# Tuning a nanobody against a bacterial zinc ribbon protein

The target is a putative zinc ribbon domain-containing protein from bacteria, and the sequence here may be just one domain of it. The site is a largely hydrophobic stretch of helix and its neighboring loops.

Target sequence: MLLFAVLSIVAMEYNSCQSCGIPFDRAAGKGTNADGTANNMYCSYCFTNGAFVQPDWTAEDMRQYANKKLQQKGIPSFLADMLTSGIPKLERWNPKSQD

Starting nanobody: QVQLQESGGGLVQAGGSLRLSCAASGNLINLVATGWYRQAPGKERELVASISTGGITEYADSVKGRFTISRDNAKNTVYLQMNSLKPEDTAVYYCAAYFISSDVEYYTIAHFRTYWGQGTQVTVSS

Structure prediction before any mutation:
């Protein structure tokens, strides 16, 4: 029953990194947990060895960084603004941190 | 199903002008912007100019004052007027159309799709 109860914990399946928003099929891949297994919430640019690469960043820090990277890739600035507007809503920044 | 038809490229002397057209057809409901890009041999593709469906424009510093992007919403066509052309403007010019999903509460990169034209050559001789 204990093993069954642990297996019944719902694993969230995400198609994109819940830190930066990049899709897993277009990123370097999933990040790693402390035990070396793949992390299903965060990409390898954001999460390594069980920890965030940018542990002190706010959602706005991530938003500004992602915005700059999109524009460096040639995305128009207004569109980069739109595409990063959802970063504060991602699980890293919004789930239980909202007061 | 989106199709982009580019036209207007060619050979022109320095100081001359060309007008590129990008006609879009198909399902355009979630179209939000169109951009002109260029790629010269040995260089990365760069944004030249963009226009949103709401009329917000943006230009690369290298073309400001010489190039004008505009949109004819009735024809679903975006134009790039290129004046005072220089040899360094020589490149393949591509149009790109940007679409965003309408069924989400917030936008990230995951909700974004780009369609590209096949490109049109612009060659500016000295």
């Amino acid at each position: 029953m204990l093993l069954f109860a642990v297996l019944s914990i719902v694993a969230m399946e995400y198609n994109s990194c819940q830190s930066c928003g990049i899709p897993f099929d277009r990123a370097a891949g999933k990040g790693t947990n402390a035990d070396g297994t793949a992390n299903n919430m965060y990409c390898s640019y954001c999460f390594t060895n069980g920890a965030f690469v940018q542990p002190d960043w706010t959602a706005e820090d991530m938003r500004q960084y992602a915005n700059k990277k999109l524009q460096q890739k040639g995305i128009p600035s207004f569109l980069a603004d739109m595409l990063t507007s959802g970063i504060p809503k991602l699980e890293r920044w919004n789930p239980k941190s909202q007061d | 199903q989106v199709q982009l038809q580019e036209s207007g490229g060619g050979l022109v002397q320095a100081g001359g002008s060309l007008r590129l057209s990008c006609a879009a057809s198909g399902n355009l409901i979630n179209l939000v912007a169109t951009g002109w890009y260029r790629q010269a041999p040995g260089k990365e593709r760069e944004l030249v100019a963009s226009i949103s469906t709401g009329g917000i424009t943006e230009y690369a510093d290298s073309v400001k004052g010489r190039f004008t992007i505009s949109r004819d919403n009735a024809k679903n066509t975006v134009y790039l007027q290129m004046n005072s052309l220089k040899p360094e403007d020589t490149a393949v010019y591509y149009c790109a159309a940007y679409f965003i999903s309408s069924d989400v509460e917030y936008y990230t990169i995951a909700h974004f799709r780009t369609y590209w034209g096949q490109g049109t050559q612009v060659t500016v001789s000295s």

Every structure and binding outcome here is a computed prediction, not a measurement. Numbering is sequential along each chain, with no antibody scheme.

Each step edits the reference, the best design so far, and is carried forward only if it improves on it. Substituted residues are always the binder's, and the partners they touch are the target's.

## S50R and I56L

In CDR2, Ser50 rests against target Pro76, while Ile56 has no steady partner. How do arginine and leucine fare?

Predicted binding is much weaker, and no reliable complex emerges. Arginine may be too bulky beside Pro76, though neither substitution is tested alone.

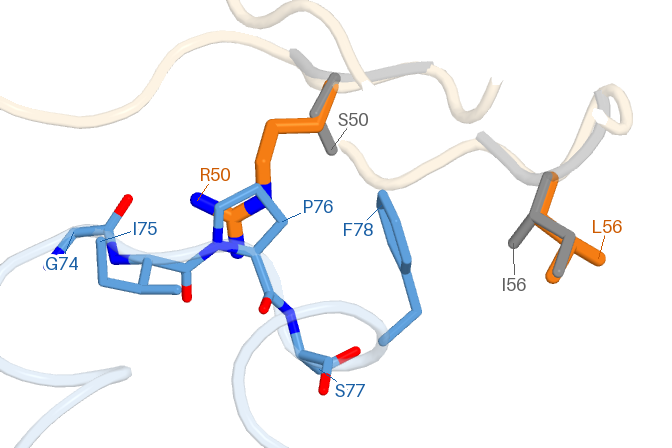
S50R and I56L laid onto the reference pose near target Pro76 and Phe78, with old side chains gray, new ones orange and target residues blue. These views use one predicted model apiece and draw its polar contacts as dashes; the text counts only contacts that most of the models share.

## S50T, S52K and Y106I

Ser50 touches target Pro76, Ser52 touches Phe78, and Tyr106 meets Gly86 and Lys89. What happens when all three change?

Predicted affinity decreases sharply. Without a trustworthy pose the cause is unclear, but larger CDR2 side chains could crowd the site.

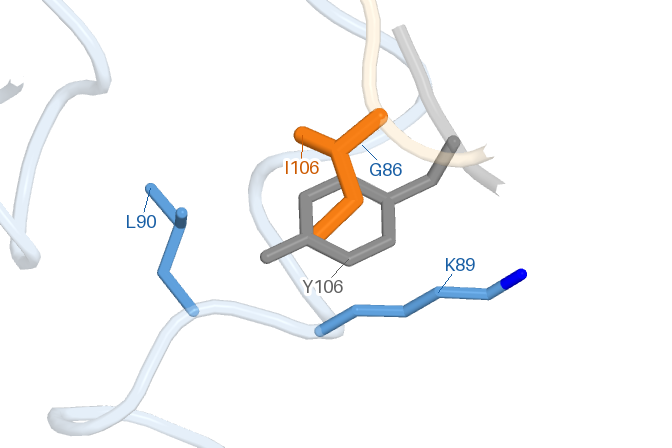
Y106I beside target Gly86, Lys89 and Leu90.

## T108Y, A110T and F112T

In CDR3, Thr108 contacts target Gly86, Ala110 grazes Pro23 and nearby loop residues, and Phe112 lies against Leu79 and Leu83. What does rearranging their bulk do?

Predicted binding is far weaker, with no convincing pose. Losing the aromatic ring over two leucines is one plausible cost.

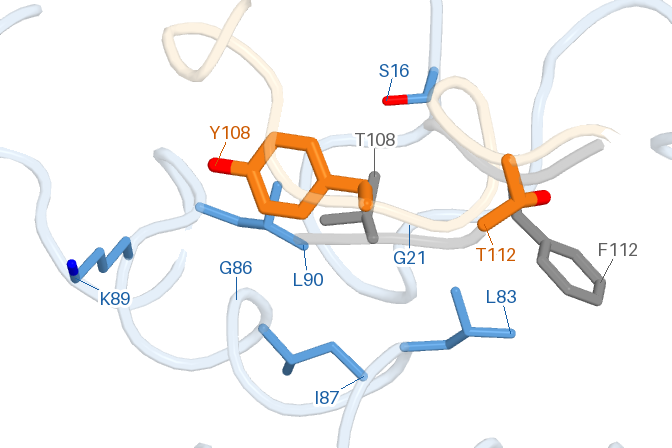
T108Y and F112T with target Leu83, Gly86 and Lys89.

## Y107P

Tyr107 touches target Met82 and forms a backbone-to-backbone hydrogen bond with Gly86. How does proline compare?

Predicted affinity increases, making this the new reference. Pro107 keeps both interactions, while binder Tyr106 shifts from target Gly86 to Ser85. Proline restricts the backbone, so it may hold the loop in a binding shape.

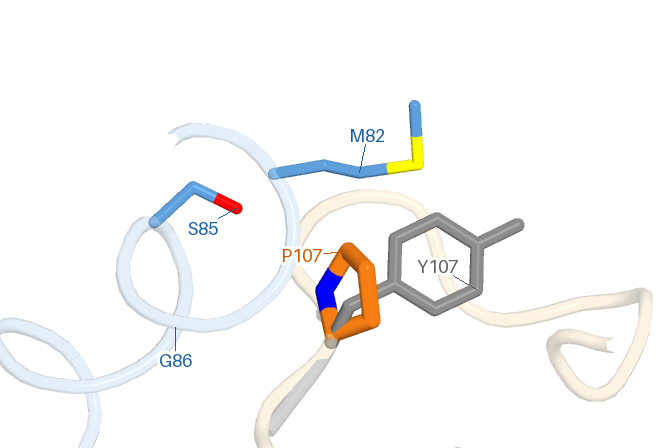
Y107P beside target Met82, Ser85 and Gly86.

## E58F, Y98M and P107H

Glu58 touches target Pro76 and hydrogen-bonds to Ser77, Tyr98 contacts Pro76 and Leu79, and Pro107 meets Met82 and Gly86. What follows from replacing them together?

Predicted binding is much weaker. The nanobody docks differently, with Phe58 and Met98 on target Phe78 and His107 over at Tyr45 and Tyr65. The lost hydrogen bonds probably helped set its orientation.

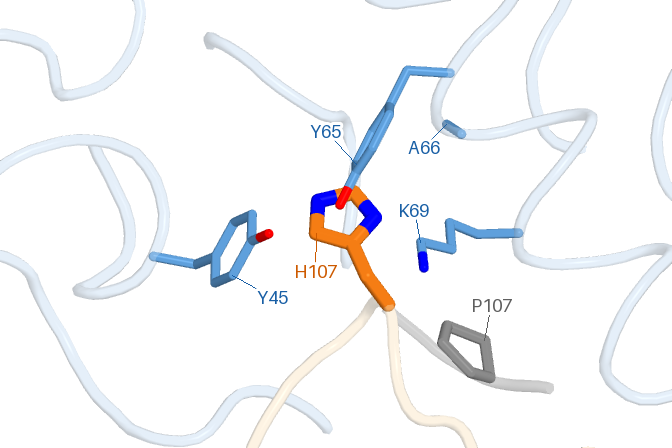
P107H near target Tyr45 and Tyr65, with the old binder laid onto the new pose.

## I100V, E105K and Y106G

Ile100 contacts target Met82 and Leu83, Glu105 has no steady partner, and Tyr106 touches Ser85 and Lys89. How do two smaller residues and a reversed charge perform?

Predicted affinity decreases. Lys105 reaches target Tyr14, but Val100 loses Leu83, Gly106 makes no steady contact, and binder Pro107 loses its hydrogen bond. Thinner packing and a looser loop are likely contributors.

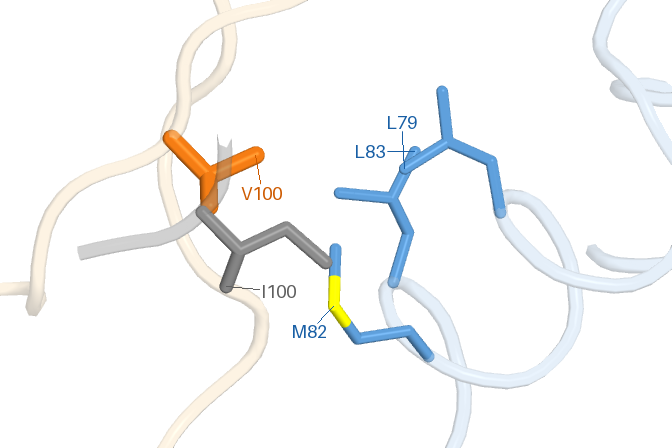
I100V with target Leu79, Met82 and Leu83.

## F112Y

Phe112 sits against target Ile75, Leu79 and Leu83. What difference does a hydroxyl make?

Predicted binding is essentially unchanged, so the reference stands. Tyr112 retains only Leu83, while binder Ile100 picks up Leu79, perhaps compensating.

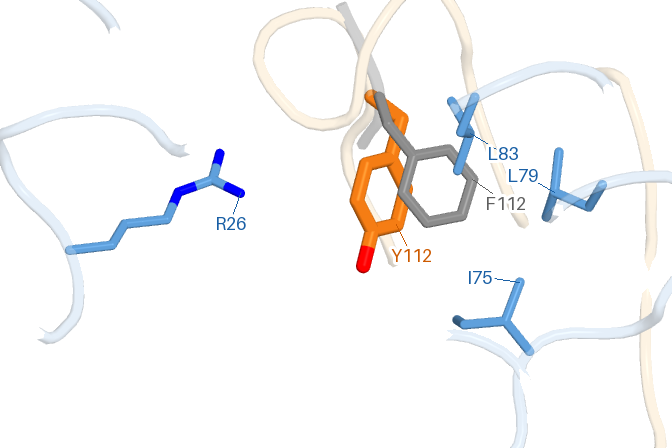
F112Y among target Ile75, Leu79 and Leu83.

## S50G and I56L

Ser50 contacts target Pro76, and Ile56 has no lasting contact. How does glycine pair with leucine?

Predicted affinity stays about level, and neither substitution is kept. Gly50 gives up Pro76, while Leu56 reaches target Phe78, possibly an even trade. Leucine's tolerance here casts suspicion on arginine in the first step.

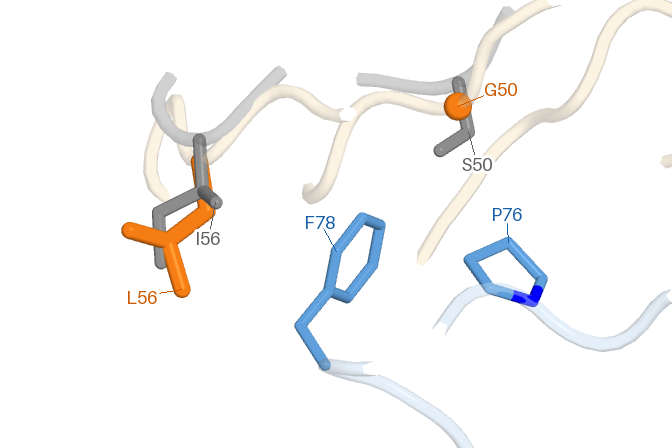
S50G and I56L near target Pro76 and Phe78.

## S50D and R113Y

Ser50 lies against target Pro76, whereas Arg113 has no steady partner. What do aspartate and tyrosine bring?

Predicted affinity decreases steeply. Asp50 still touches Pro76, but binder Leu47 no longer does, and Tyr113 finds no partner. Burying a charge against proline is a likely penalty, though the two substitutions cannot be separated.

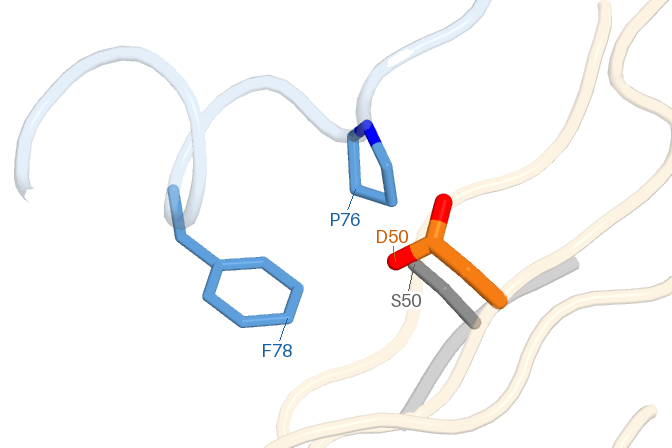
S50D beside target Pro76 and Phe78.

## A33G, Y98F and F112Y

Ala33 touches target Phe78 and Leu79, Tyr98 touches Pro76 and Leu79, and Phe112 covers Ile75, Leu79 and Leu83. What comes of dropping a methyl and relocating a hydroxyl?

Predicted binding is stronger, and all three enter the reference. Gly33 only grazes Phe78 and both rings keep their partners. Binder Val32 gains target Met82 as Pro107 loses it, and Ile100 gains Leu79. Phenylalanine may suit the nonpolar surroundings at 98, but the gain belongs to the combination, and F112Y alone was neutral.

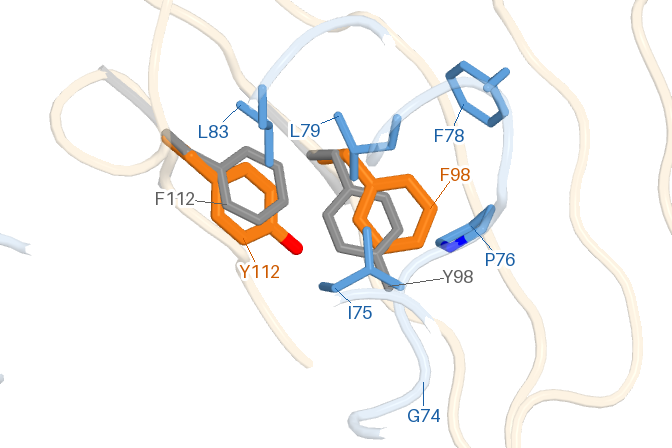
F112Y and Y98F with target Ile75, Pro76, Leu79 and Leu83.

## P107Q

Pro107 now hydrogen-bonds through its backbone to target Ser85 and Gly86. How does glutamine do here?

Predicted affinity decreases. Gln107 only brushes Met82 and Leu83, both bonds vanish, and binder Tyr106 leaves target Ser85. This fits the idea that proline steadies the loop.

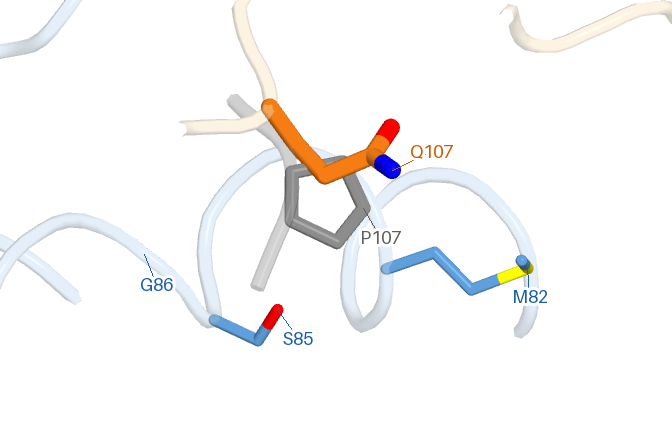
P107Q near target Met82, Ser85 and Gly86.

## N30G and L31I

Neither Asn30 nor Leu31, in CDR1, touches the target steadily. What does changing them do?

Predicted binding is stronger, so the pair joins the reference. Neither new residue makes steady contact, though binder Phe98 gains target Phe78. The contacts explain little, and an indirect effect on loop shape is only a guess.

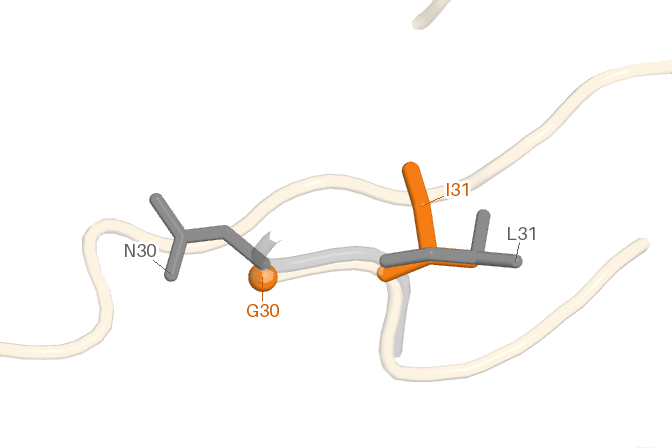
N30G and L31I, with no target residue close enough to be drawn.

## S50T, S52N and I100F

Ser50 meets target Pro76, Ser52 meets Phe78, and Ile100 spans Leu79, Met82 and Leu83. What if each grows?

Predicted binding is far weaker. All three keep their partners, but binder Tyr106, Pro107 and Thr108 lose their hold on target Ser85 and Gly86. The added bulk may push CDR3 off the helix.

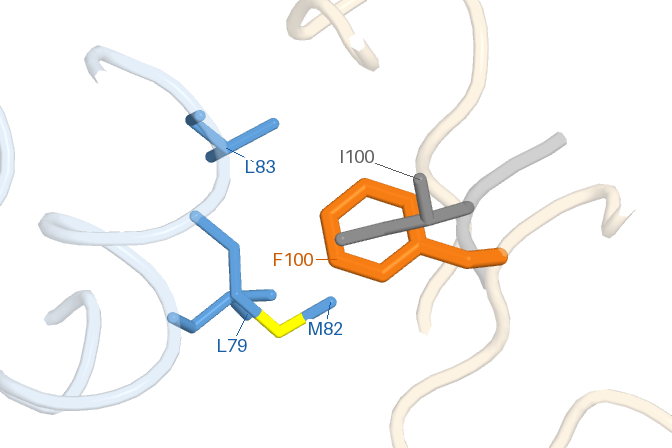
I100F against target Leu79, Met82 and Leu83.

## V32M, F98L and I109F

Val32 touches target Met82, Phe98 covers Pro76, Phe78 and Leu79, and Ile109 contacts Ile22. How does a different hydrophobic trio compare?

Predicted affinity decreases. Met32 adds Leu79, and Phe109 trades Ile22 for Pro23, Arg26, Leu70 and Ile75, but Leu98 loses Phe78. The wider reach may not make up for the missing ring at 98.

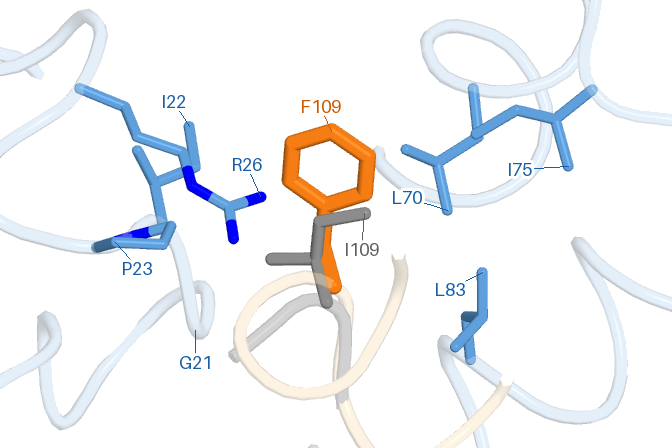
I109F near target Pro23, Arg26, Leu70 and Ile75.

## F98D and I100L

Phe98 and Ile100 together cover target Pro76, Phe78, Leu79, Met82 and Leu83. What happens with aspartate and leucine?

Predicted binding is much weaker. Asp98 keeps only Leu79, and Leu100 only Met82. A carboxylate is costly to bury in this oily patch, and leucine's different branching may also fit poorly.

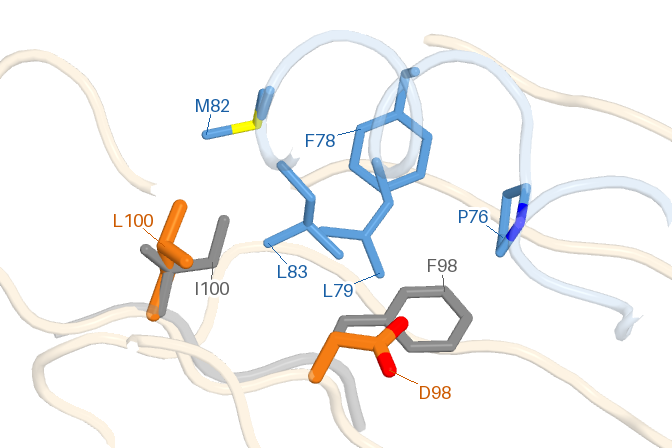
I100L and F98D with target Pro76, Phe78, Leu79, Met82 and Leu83.

## S50K, I100H and P107A

Ser50 touches target Pro76, Ile100 contacts Leu79, Met82 and Leu83, and Pro107 bonds to Gly86. How do lysine, histidine and alanine fare?

Predicted affinity decreases greatly, and no dependable pose is found. Polar groups facing nonpolar surfaces and a freer backbone could each contribute.

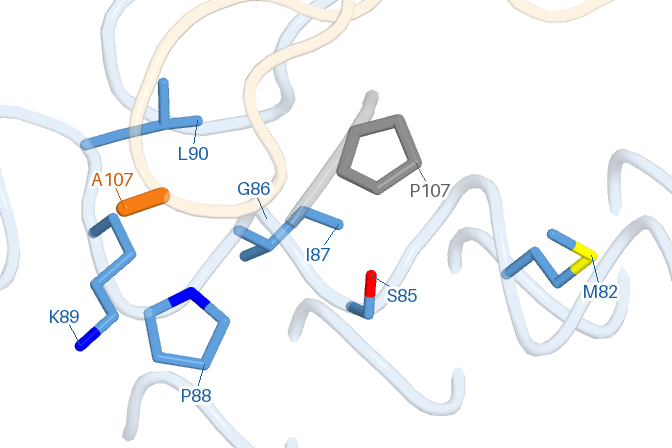
P107A laid onto the reference pose near target Met82, Ser85 and Gly86.

## Y106I

Tyr106 rests on target Ser85 and Lys89. What does isoleucine do on its own?

Predicted binding is weaker. Ile106 keeps Lys89 and swaps Ser85 for Gly86. Binder Tyr112 gains a backbone hydrogen bond to target Arg26, but Pro107 loses its own to Gly86. Tyrosine's ring may help position its neighbor.

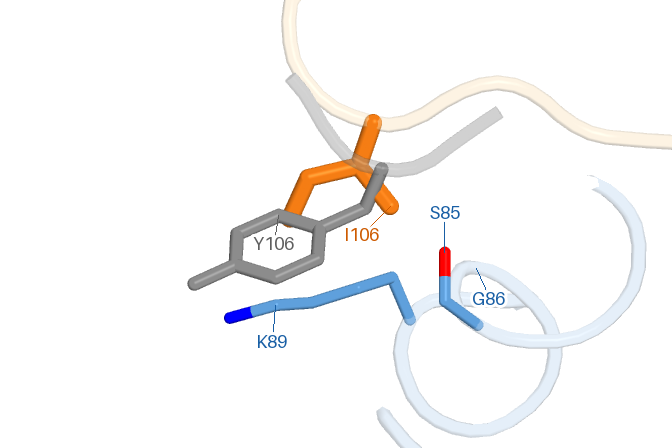
Y106I beside target Ser85, Gly86 and Lys89.

## P107R

Pro107 shares a backbone hydrogen bond with target Gly86. How does arginine compare?

Predicted affinity decreases. Arg107 preserves the bond and touches Met82, while binder Tyr106 slides from target Ser85 to Gly86. The bond alone seems insufficient, which again suggests that proline's rigidity matters.

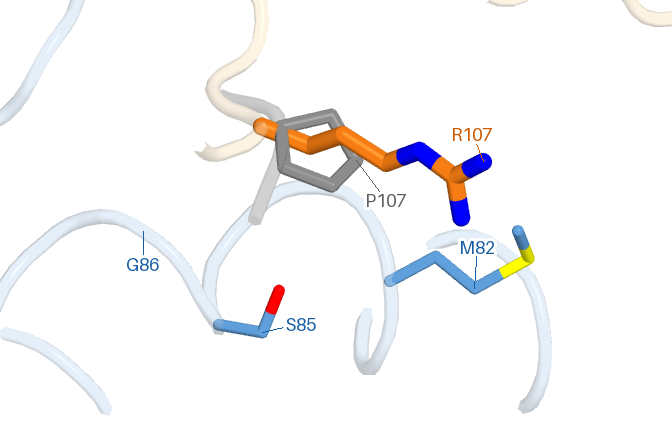
P107R with target Met82, Ser85 and Gly86.

## G33S, I100A and Y106P

Gly33 grazes target Phe78, Ile100 contacts Leu79, Met82 and Leu83, and Tyr106 touches Ser85 and Lys89. What do serine, alanine and proline make of these positions?

Predicted binding is far weaker. Ser33 has no steady contact, Ala100 hardly reaches its partners, and Pro106 touches only Gly86, which binder Pro107 and Thr108 both release. Lost hydrophobic packing probably combines with a distorted loop.

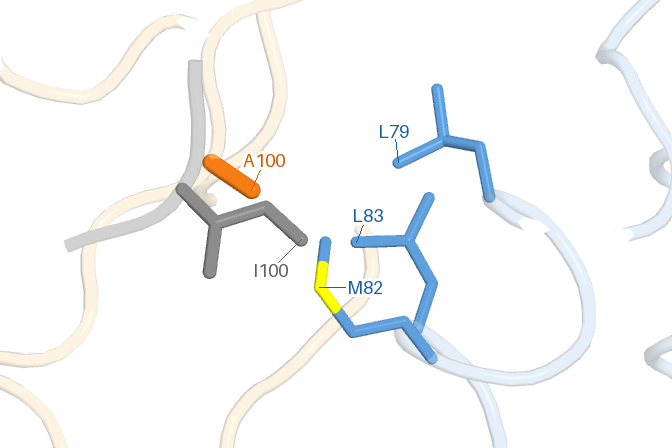
I100A facing target Leu79, Met82 and Leu83.

## What this target wants

The best design carries N30G, L31I, A33G, Y98F, Y107P and F112Y. Its modeled interface is confident, and its predicted binding is much stronger than the starting nanobody's.

Final sequence: QVQLQESGGGLVQAGGSLRLSCAASGNLIGIVGTGWYRQAPGKERELVASISTGGITEYADSVKGRFTISRDNAKNTVYLQMNSLKPEDTAVYYCAAFFISSDVEYPTIAHYRTYWGQGTQVTVSS

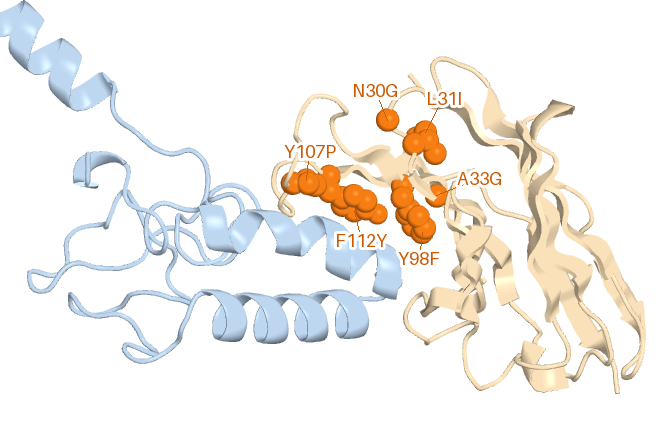
The final complex, with the target pale blue, the binder pale orange and side chains that differ from the start as orange spheres.

The predictions favor well-fitted hydrophobic cover for target Ile75, Pro76, Phe78, Leu79, Met82 and Leu83. The binder supplies it with aromatic rings at 98 and 112 and isoleucine at 100. At target Ser85, Gly86 and Lys89, they favor binder Tyr106 followed by Pro107, the pair best supported by single substitutions.

In CDR2, they favor small residues at 50 and 52, with Glu58 hydrogen-bonding to target Ser77. Framework Tyr37, never varied, bonds to the backbone of target Gly74. The CDR1 substitutions are favored without a clear structural explanation.

The changes to avoid are bulk or charge at binder position 50, charge at 98, reshaping Ile100, and replacing Tyr106 or Pro107. The first three warnings come from combined substitutions and are less certain.